Interviewer: The target is small ribosomal subunit protein bS6 from unclassified Candidatus Melainabacteria.

Target sequence: MQKAPVKNLYEALIIIKPNLSDDDIEKNISQVESAIKNYGGNIVRIEEPVRRKFTHKIKSFKEGYYISFLFNAPPESPNTLKRTLIISDDVLRHVVLRREN

Starting minibinder: SKEKANQIIELAKKYAEKAKTAGDLEKLQKQFNAELKEILAGTGYEFGVDFSPDDFAEIRKDPMTFQHFALQDAGTLLERLLAQ

All structures and effects on binding here are computational predictions, not measurements.

The first design changes binder phenylalanine 47 to valine, aspartate 54 to tyrosine and phenylalanine 69 to glutamine. What happens?

Designer: Phe47, in a loop, rests on target Val95. Asp54 in helix 3 grazes target Lys59, and Phe69 in helix 4 lies against target His56 and Arg93. The modelled interaction gets much weaker, with no reliable bound arrangement. Losing two aromatic contacts may be responsible, though the replacements can't be judged separately.

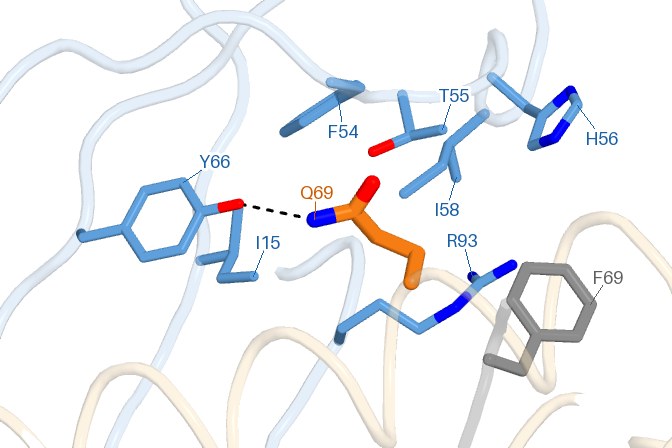
Phenylalanine 69 to glutamine near target His56 and Arg93, with the old side chain gray, the new one orange and target residues blue. Dashes in these pictures mark polar contacts in a single prediction; the text counts only contacts that most of the models share.

Interviewer: What about phenylalanine 47 to isoleucine with aspartate 55 to glycine?

Designer: Phe47 meets target Val95, while Asp55 in helix 3 forms a salt bridge with target Arg93. The pair is computed to be strongly unfavorable, leaving the binder's placement uncertain. Glycine removes the charge and may also loosen the helix.

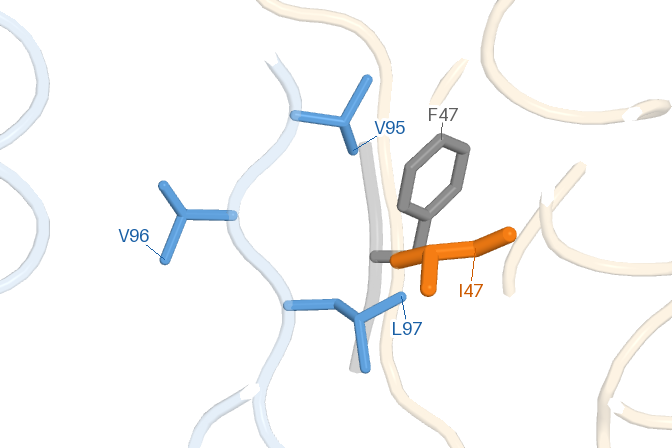
Phenylalanine 47 to isoleucine beside target Val95, Val96 and Leu97.

Interviewer: And glycine 44 to lysine, aspartate 55 to tyrosine and phenylalanine 69 to glutamate?

Designer: Gly44 in the loop makes a backbone hydrogen bond with target Glu100. Asp55 and Phe69 both engage target Arg93, and Phe69 also covers target His56. The modelled interaction is far weaker, and no dependable complex emerges. Giving up a salt bridge and a nonpolar contact together is a plausible cause.

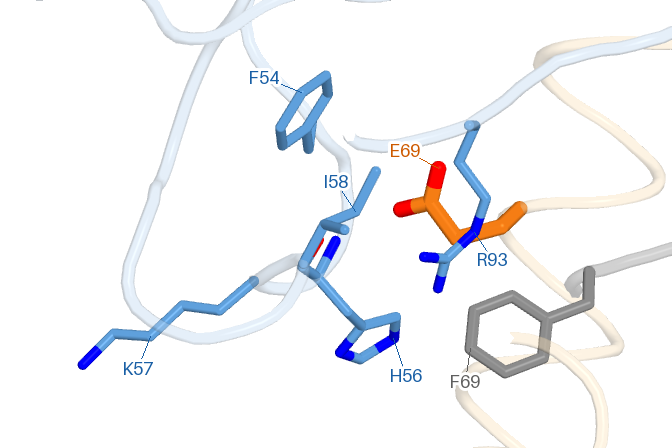
Phenylalanine 69 to glutamate near target His56 and Arg93.

Interviewer: Next come methionine 64 to glutamate, phenylalanine 69 to leucine and threonine 76 to leucine.

Designer: All sit in helix 4. Met64 has no lasting contact, Phe69 touches target His56 and Arg93, and Thr76 skims target Glu11, Leu13 and Leu97. The modelled interaction gets stronger, and this becomes the working design. Leu69 keeps the His56 contact, while Leu76 settles against Glu11 and Leu97. Fuller nonpolar packing at 76 may help, but its share isn't isolated.

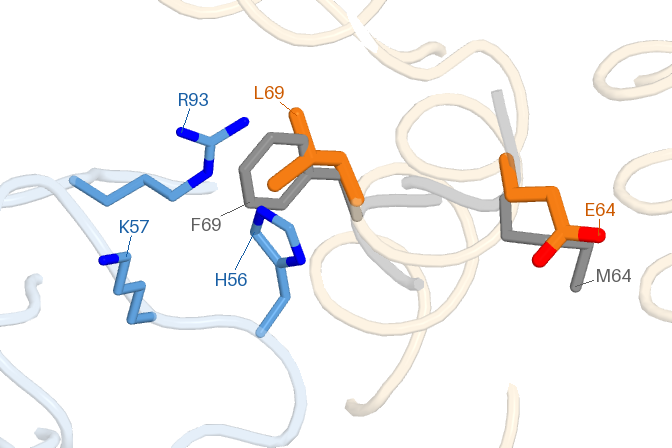
Phenylalanine 69 to leucine and methionine 64 to glutamate, with target His56, Lys57 and Arg93.

Interviewer: From there, what do glutamate 46 to lysine, leucine 69 to serine and leucine 76 to threonine do?

Designer: Glu46 in the loop holds target Arg98 through a backbone hydrogen bond, packing and a salt bridge, and the leucines make the contacts just described. The set is computed to be very unfavorable, with no trustworthy placement. Lysine probably repels Arg98, while serine and threonine offer less nonpolar surface.

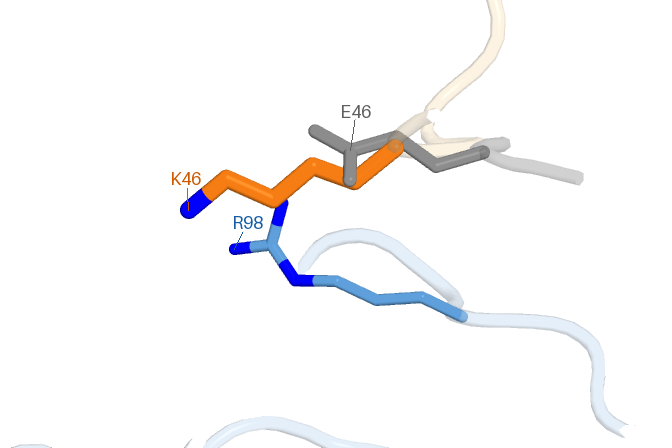
Glutamate 46 to lysine beside target Arg98, with the variant laid onto the earlier pose.

Interviewer: How about phenylalanine 47 to glutamine and aspartate 55 to glutamate?

Designer: Phe47 now touches target Val95 and Leu97, and Asp55 pairs with target Arg93. The modelled interaction weakens. Glu55 keeps that salt bridge and reaches target Lys59, but the binder shifts, with Gln47 against target Pro78 and Lys82. Binder Tyr45 loses target Leu97 and Arg99, and binder Gly44 bonds to target Arg98 in place of Glu100. The phenyl ring may help keep the loop aligned.

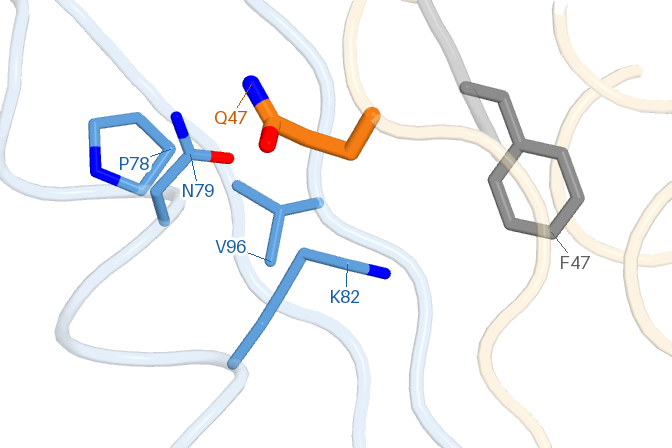
Phenylalanine 47 to glutamine near target Pro78, Lys82 and Val96, with the old binder laid onto the new pose.

Interviewer: And tyrosine 45 to tryptophan with aspartate 50 to glutamine?

Designer: In the loop, Tyr45 lies on target Leu97 and Arg99, and Asp50 forms a salt bridge with target Lys82. This is computed to be unfavorable. Trp45 adds contact with target Arg98, while Gln50 touches and hydrogen-bonds to Lys82. Those contacts may not repay the lost charge pair, or tryptophan may fit poorly.

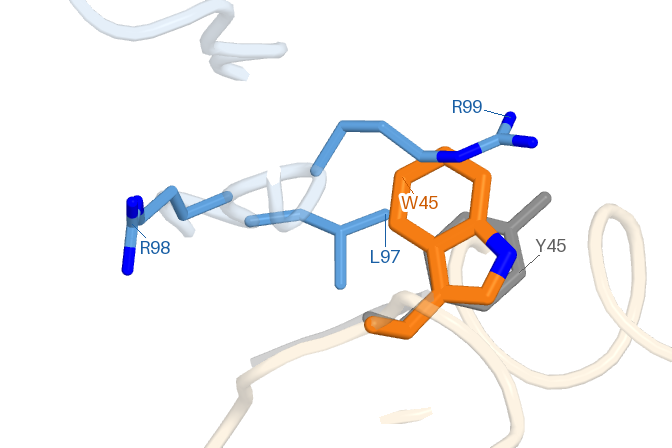
Tyrosine 45 to tryptophan beside target Leu97, Arg98 and Arg99.

Interviewer: What follows from glycine 44 to serine and aspartate 73 to lysine?

Designer: Gly44 bonds to the backbone of target Glu100. Asp73 in helix 4 sits against target Val95 and forms a salt bridge with target Arg93. The modelled interaction becomes much weaker, and the binding position is unresolved. A positive charge facing Arg93 is a likely problem, though serine could also strain the loop.

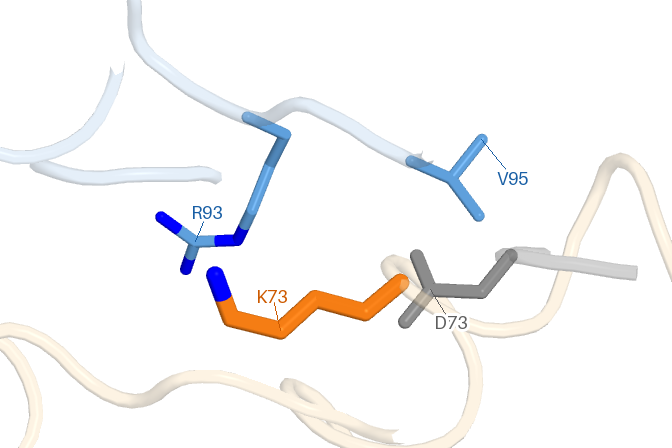
Aspartate 73 to lysine near target Arg93 and Val95.

Interviewer: Next are glycine 48 to valine and threonine 65 to valine.

Designer: Gly48 in the loop has no consistent partner, and Thr65 in helix 4 leans on target His56. The pair is computed to be favorable, so both join the working design. Val48 still lacks a partner, Val65 stays on His56, and binder Gln72 loses a hydrogen bond to target Thr55. These contacts don't explain the gain, although valine might stiffen the loop.

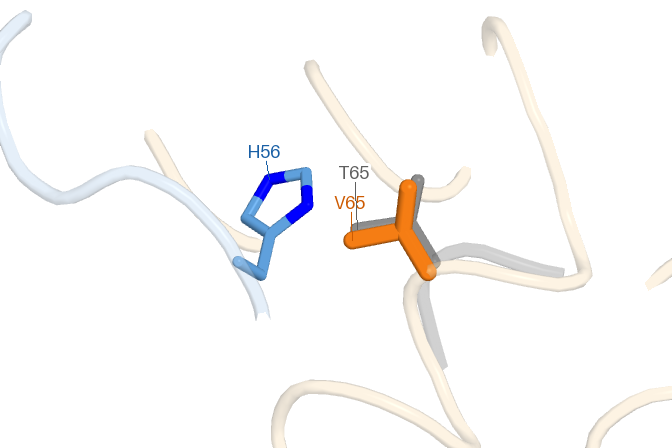
Threonine 65 to valine beside target His56.

Interviewer: What about leucine 40 to isoleucine and tyrosine 45 to leucine?

Designer: Leu40 in helix 2 makes no regular contact, while Tyr45 covers target Leu97 and Arg99. The modelled interaction strengthens, and both replacements are carried forward. Ile40 stays out of the interface, Leu45 keeps both partners, and binder Glu58 gains a hydrogen bond to target His56. Position 45 apparently needs no aromatic ring, but either replacement could drive the improvement.

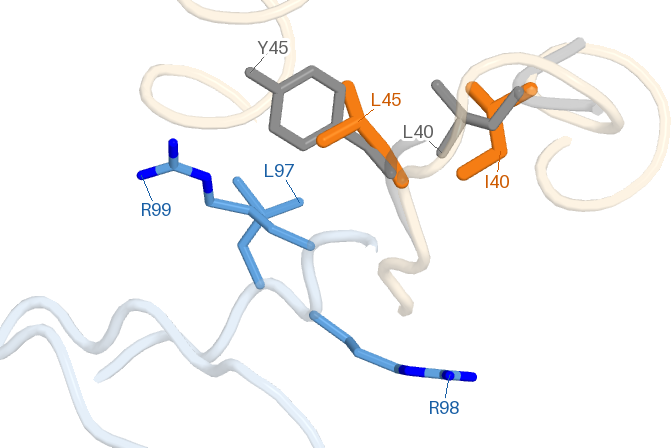
Tyrosine 45 to leucine and leucine 40 to isoleucine, with target Leu97, Arg98 and Arg99.

Interviewer: And phenylalanine 47 to methionine with leucine 77 to methionine?

Designer: Phe47 now rests on target Val96 and Leu97, and Leu77 in helix 4 also meets Leu97. The result is a far weaker modelled interaction. Both methionines reach Leu97, but the Val96 contact disappears, as does binder Glu58's hydrogen bond. Flexible chains may fill this patch less snugly.

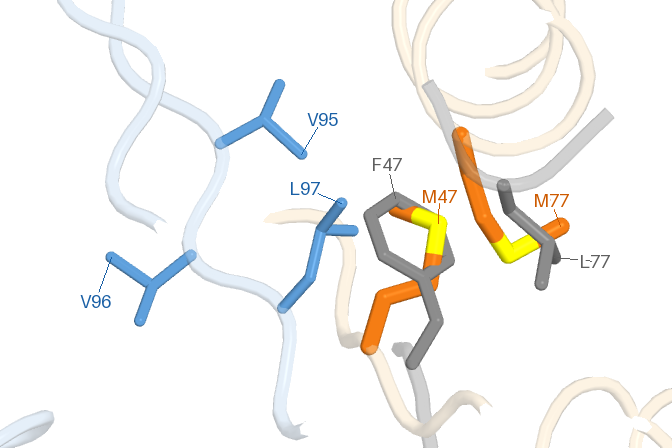
Phenylalanine 47 to methionine and leucine 77 to methionine, near target Val95, Val96 and Leu97.

Interviewer: Suppose the replacements are phenylalanine 47 to leucine and leucine 77 to phenylalanine.

Designer: The original residues share target Leu97, with Phe47 also on target Val96. Swapping them is computed to be highly unfavorable. Both still touch Leu97, but the binder moves and the Val96 contact goes. Binder Asp50 and Asp54 gain contacts, while binder Leu45 leaves Leu97 and binder Glu58 and Val65 lose target His56. Shape at each position seems to matter beyond overall hydrophobicity.

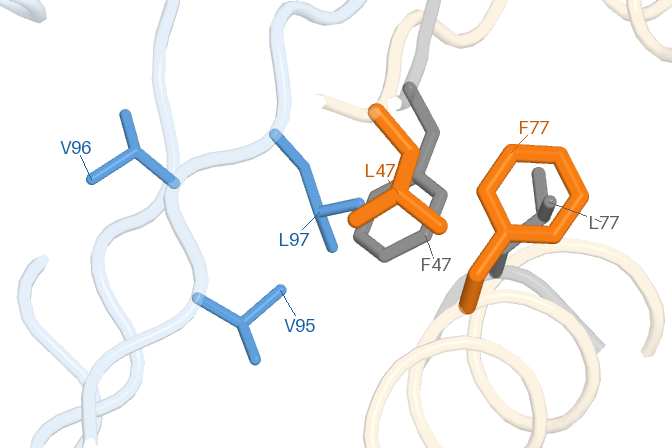
Phenylalanine 47 to leucine and leucine 77 to phenylalanine, near target Val95, Val96 and Leu97.

Interviewer: How do leucine 45 to aspartate and aspartate 50 to serine fare?

Designer: Leu45 lies against target Leu97 and Arg99, and Asp50 pairs with target Lys82. The modelled interaction weakens sharply. Asp45 finds no stable partner, and Ser50 only brushes Lys82. Binder Gly44 and Glu58 lose their hydrogen bonds, and binder Gln72 leaves target Phe54. The loop has probably lost both a nonpolar anchor and a charged one.

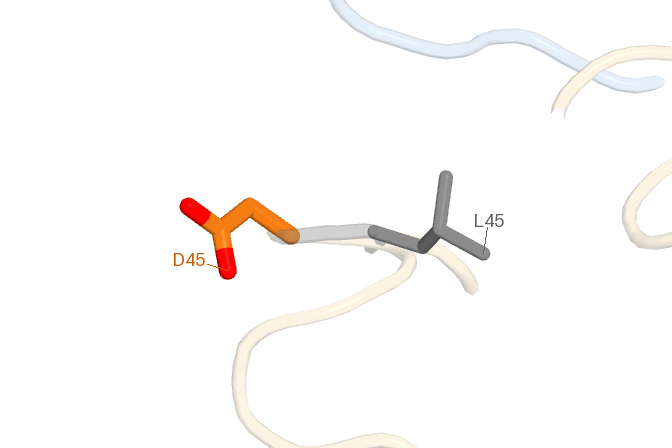
Leucine 45 to aspartate, with the old binder laid onto the new pose and no target residue close enough to draw.

Interviewer: What about leucine 45 to tryptophan and glutamate 58 to alanine?

Designer: Leu45 touches target Leu97 and Arg99, while Glu58 in helix 3 hydrogen-bonds to target His56. This is computed to be strongly unfavorable. Trp45 adds target Arg98 and binder Phe47 gains target Val95, but Ala58 hardly reaches His56, and binder Glu46 comes close to target Glu100. That repulsion and the missing hydrogen bond may outweigh the extra packing.

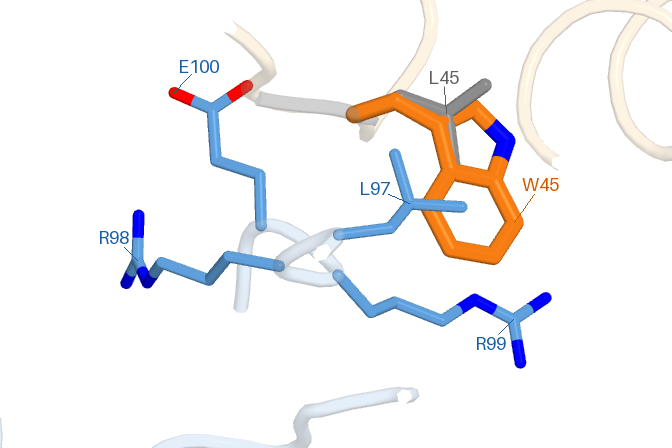
Leucine 45 to tryptophan beside target Leu97, Arg98, Arg99 and Glu100.

Interviewer: And leucine 45 to methionine with leucine 77 to lysine?

Designer: Both leucines press on target Leu97, and Leu45 also meets target Arg99. The modelled interaction gets much weaker, without a credible bound position. Lysine would bring a charge onto a nonpolar patch, which is probably costly, though methionine may contribute.

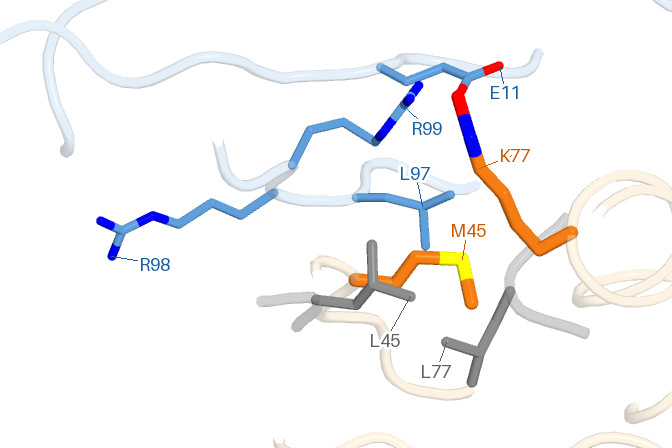
Leucine 45 to methionine and leucine 77 to lysine, with target Glu11, Leu97, Arg98 and Arg99.

Interviewer: What do phenylalanine 51 to tyrosine and glutamate 58 to tyrosine do?

Designer: Phe51 in the loop lightly touches target Arg93, and Glu58 bonds to target His56. The pair is computed to be very unfavorable, and the complex is too uncertain to show new contacts. A ring at 58 may disrupt the hydrogen bond, or the added hydroxyl at 51 may disturb the binder's own packing.

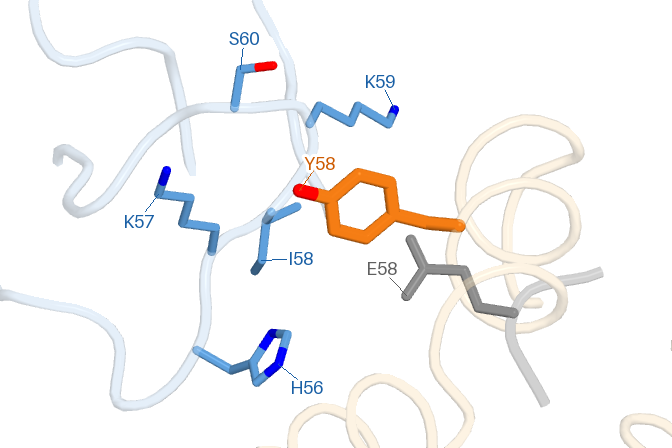
Glutamate 58 to tyrosine near target His56, Lys57 and Lys59.

Interviewer: Which design comes out best overall?

Designer: It is the working design carrying Ile40, Leu45, Val48, Glu64, Val65, Leu69 and Leu76. Its modelled interaction is much stronger than the starting design's, and its interface is predicted with confidence.

Final sequence: SKEKANQIIELAKKYAEKAKTAGDLEKLQKQFNAELKEIIAGTGLEFVVDFSPDDFAEIRKDPEVFQHLALQDAGLLLERLLAQ

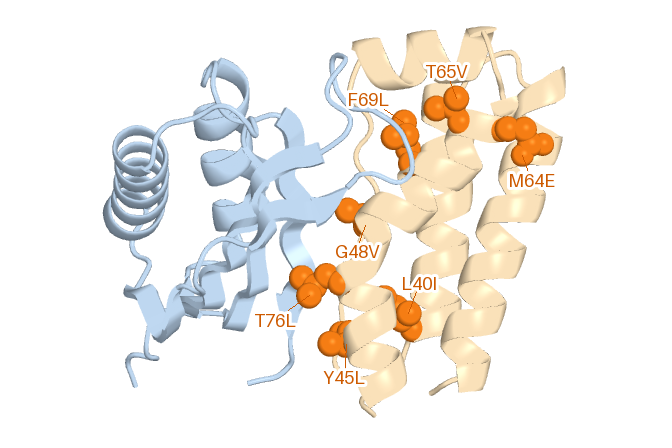
The whole final complex, with the target pale blue, the binder pale orange and side chains that differ from the start as orange spheres.

Interviewer: What does this target want from a binder?

Designer: The predictions favor well-fitted nonpolar side chains around target Leu97, supplied by binder Leu45, Phe47, Leu76 and Leu77. Alongside them, binder Gly44 and Glu46 pair with the target backbone at Glu100 and Arg98. Around target His56, they favor modest hydrophobic residues at binder positions 65 and 69, with hydrogen bonds from binder Glu58 and Gln72.

They also favor complementary charges: binder Glu46 faces target Arg98, binder Asp50 faces target Lys82, binder Asp55 and Asp73 face target Arg93, and binder Arg80 faces target Glu11.

On the binder, they argue against replacing Phe47, removing or reversing those acidic charges, putting polar residues at 69, or placing a charge at 45 or 77. Tryptophan at 45 adds contact, yet both designs containing it are computed to be unfavorable. Every design combines replacements, so each preference for a single position remains an inference.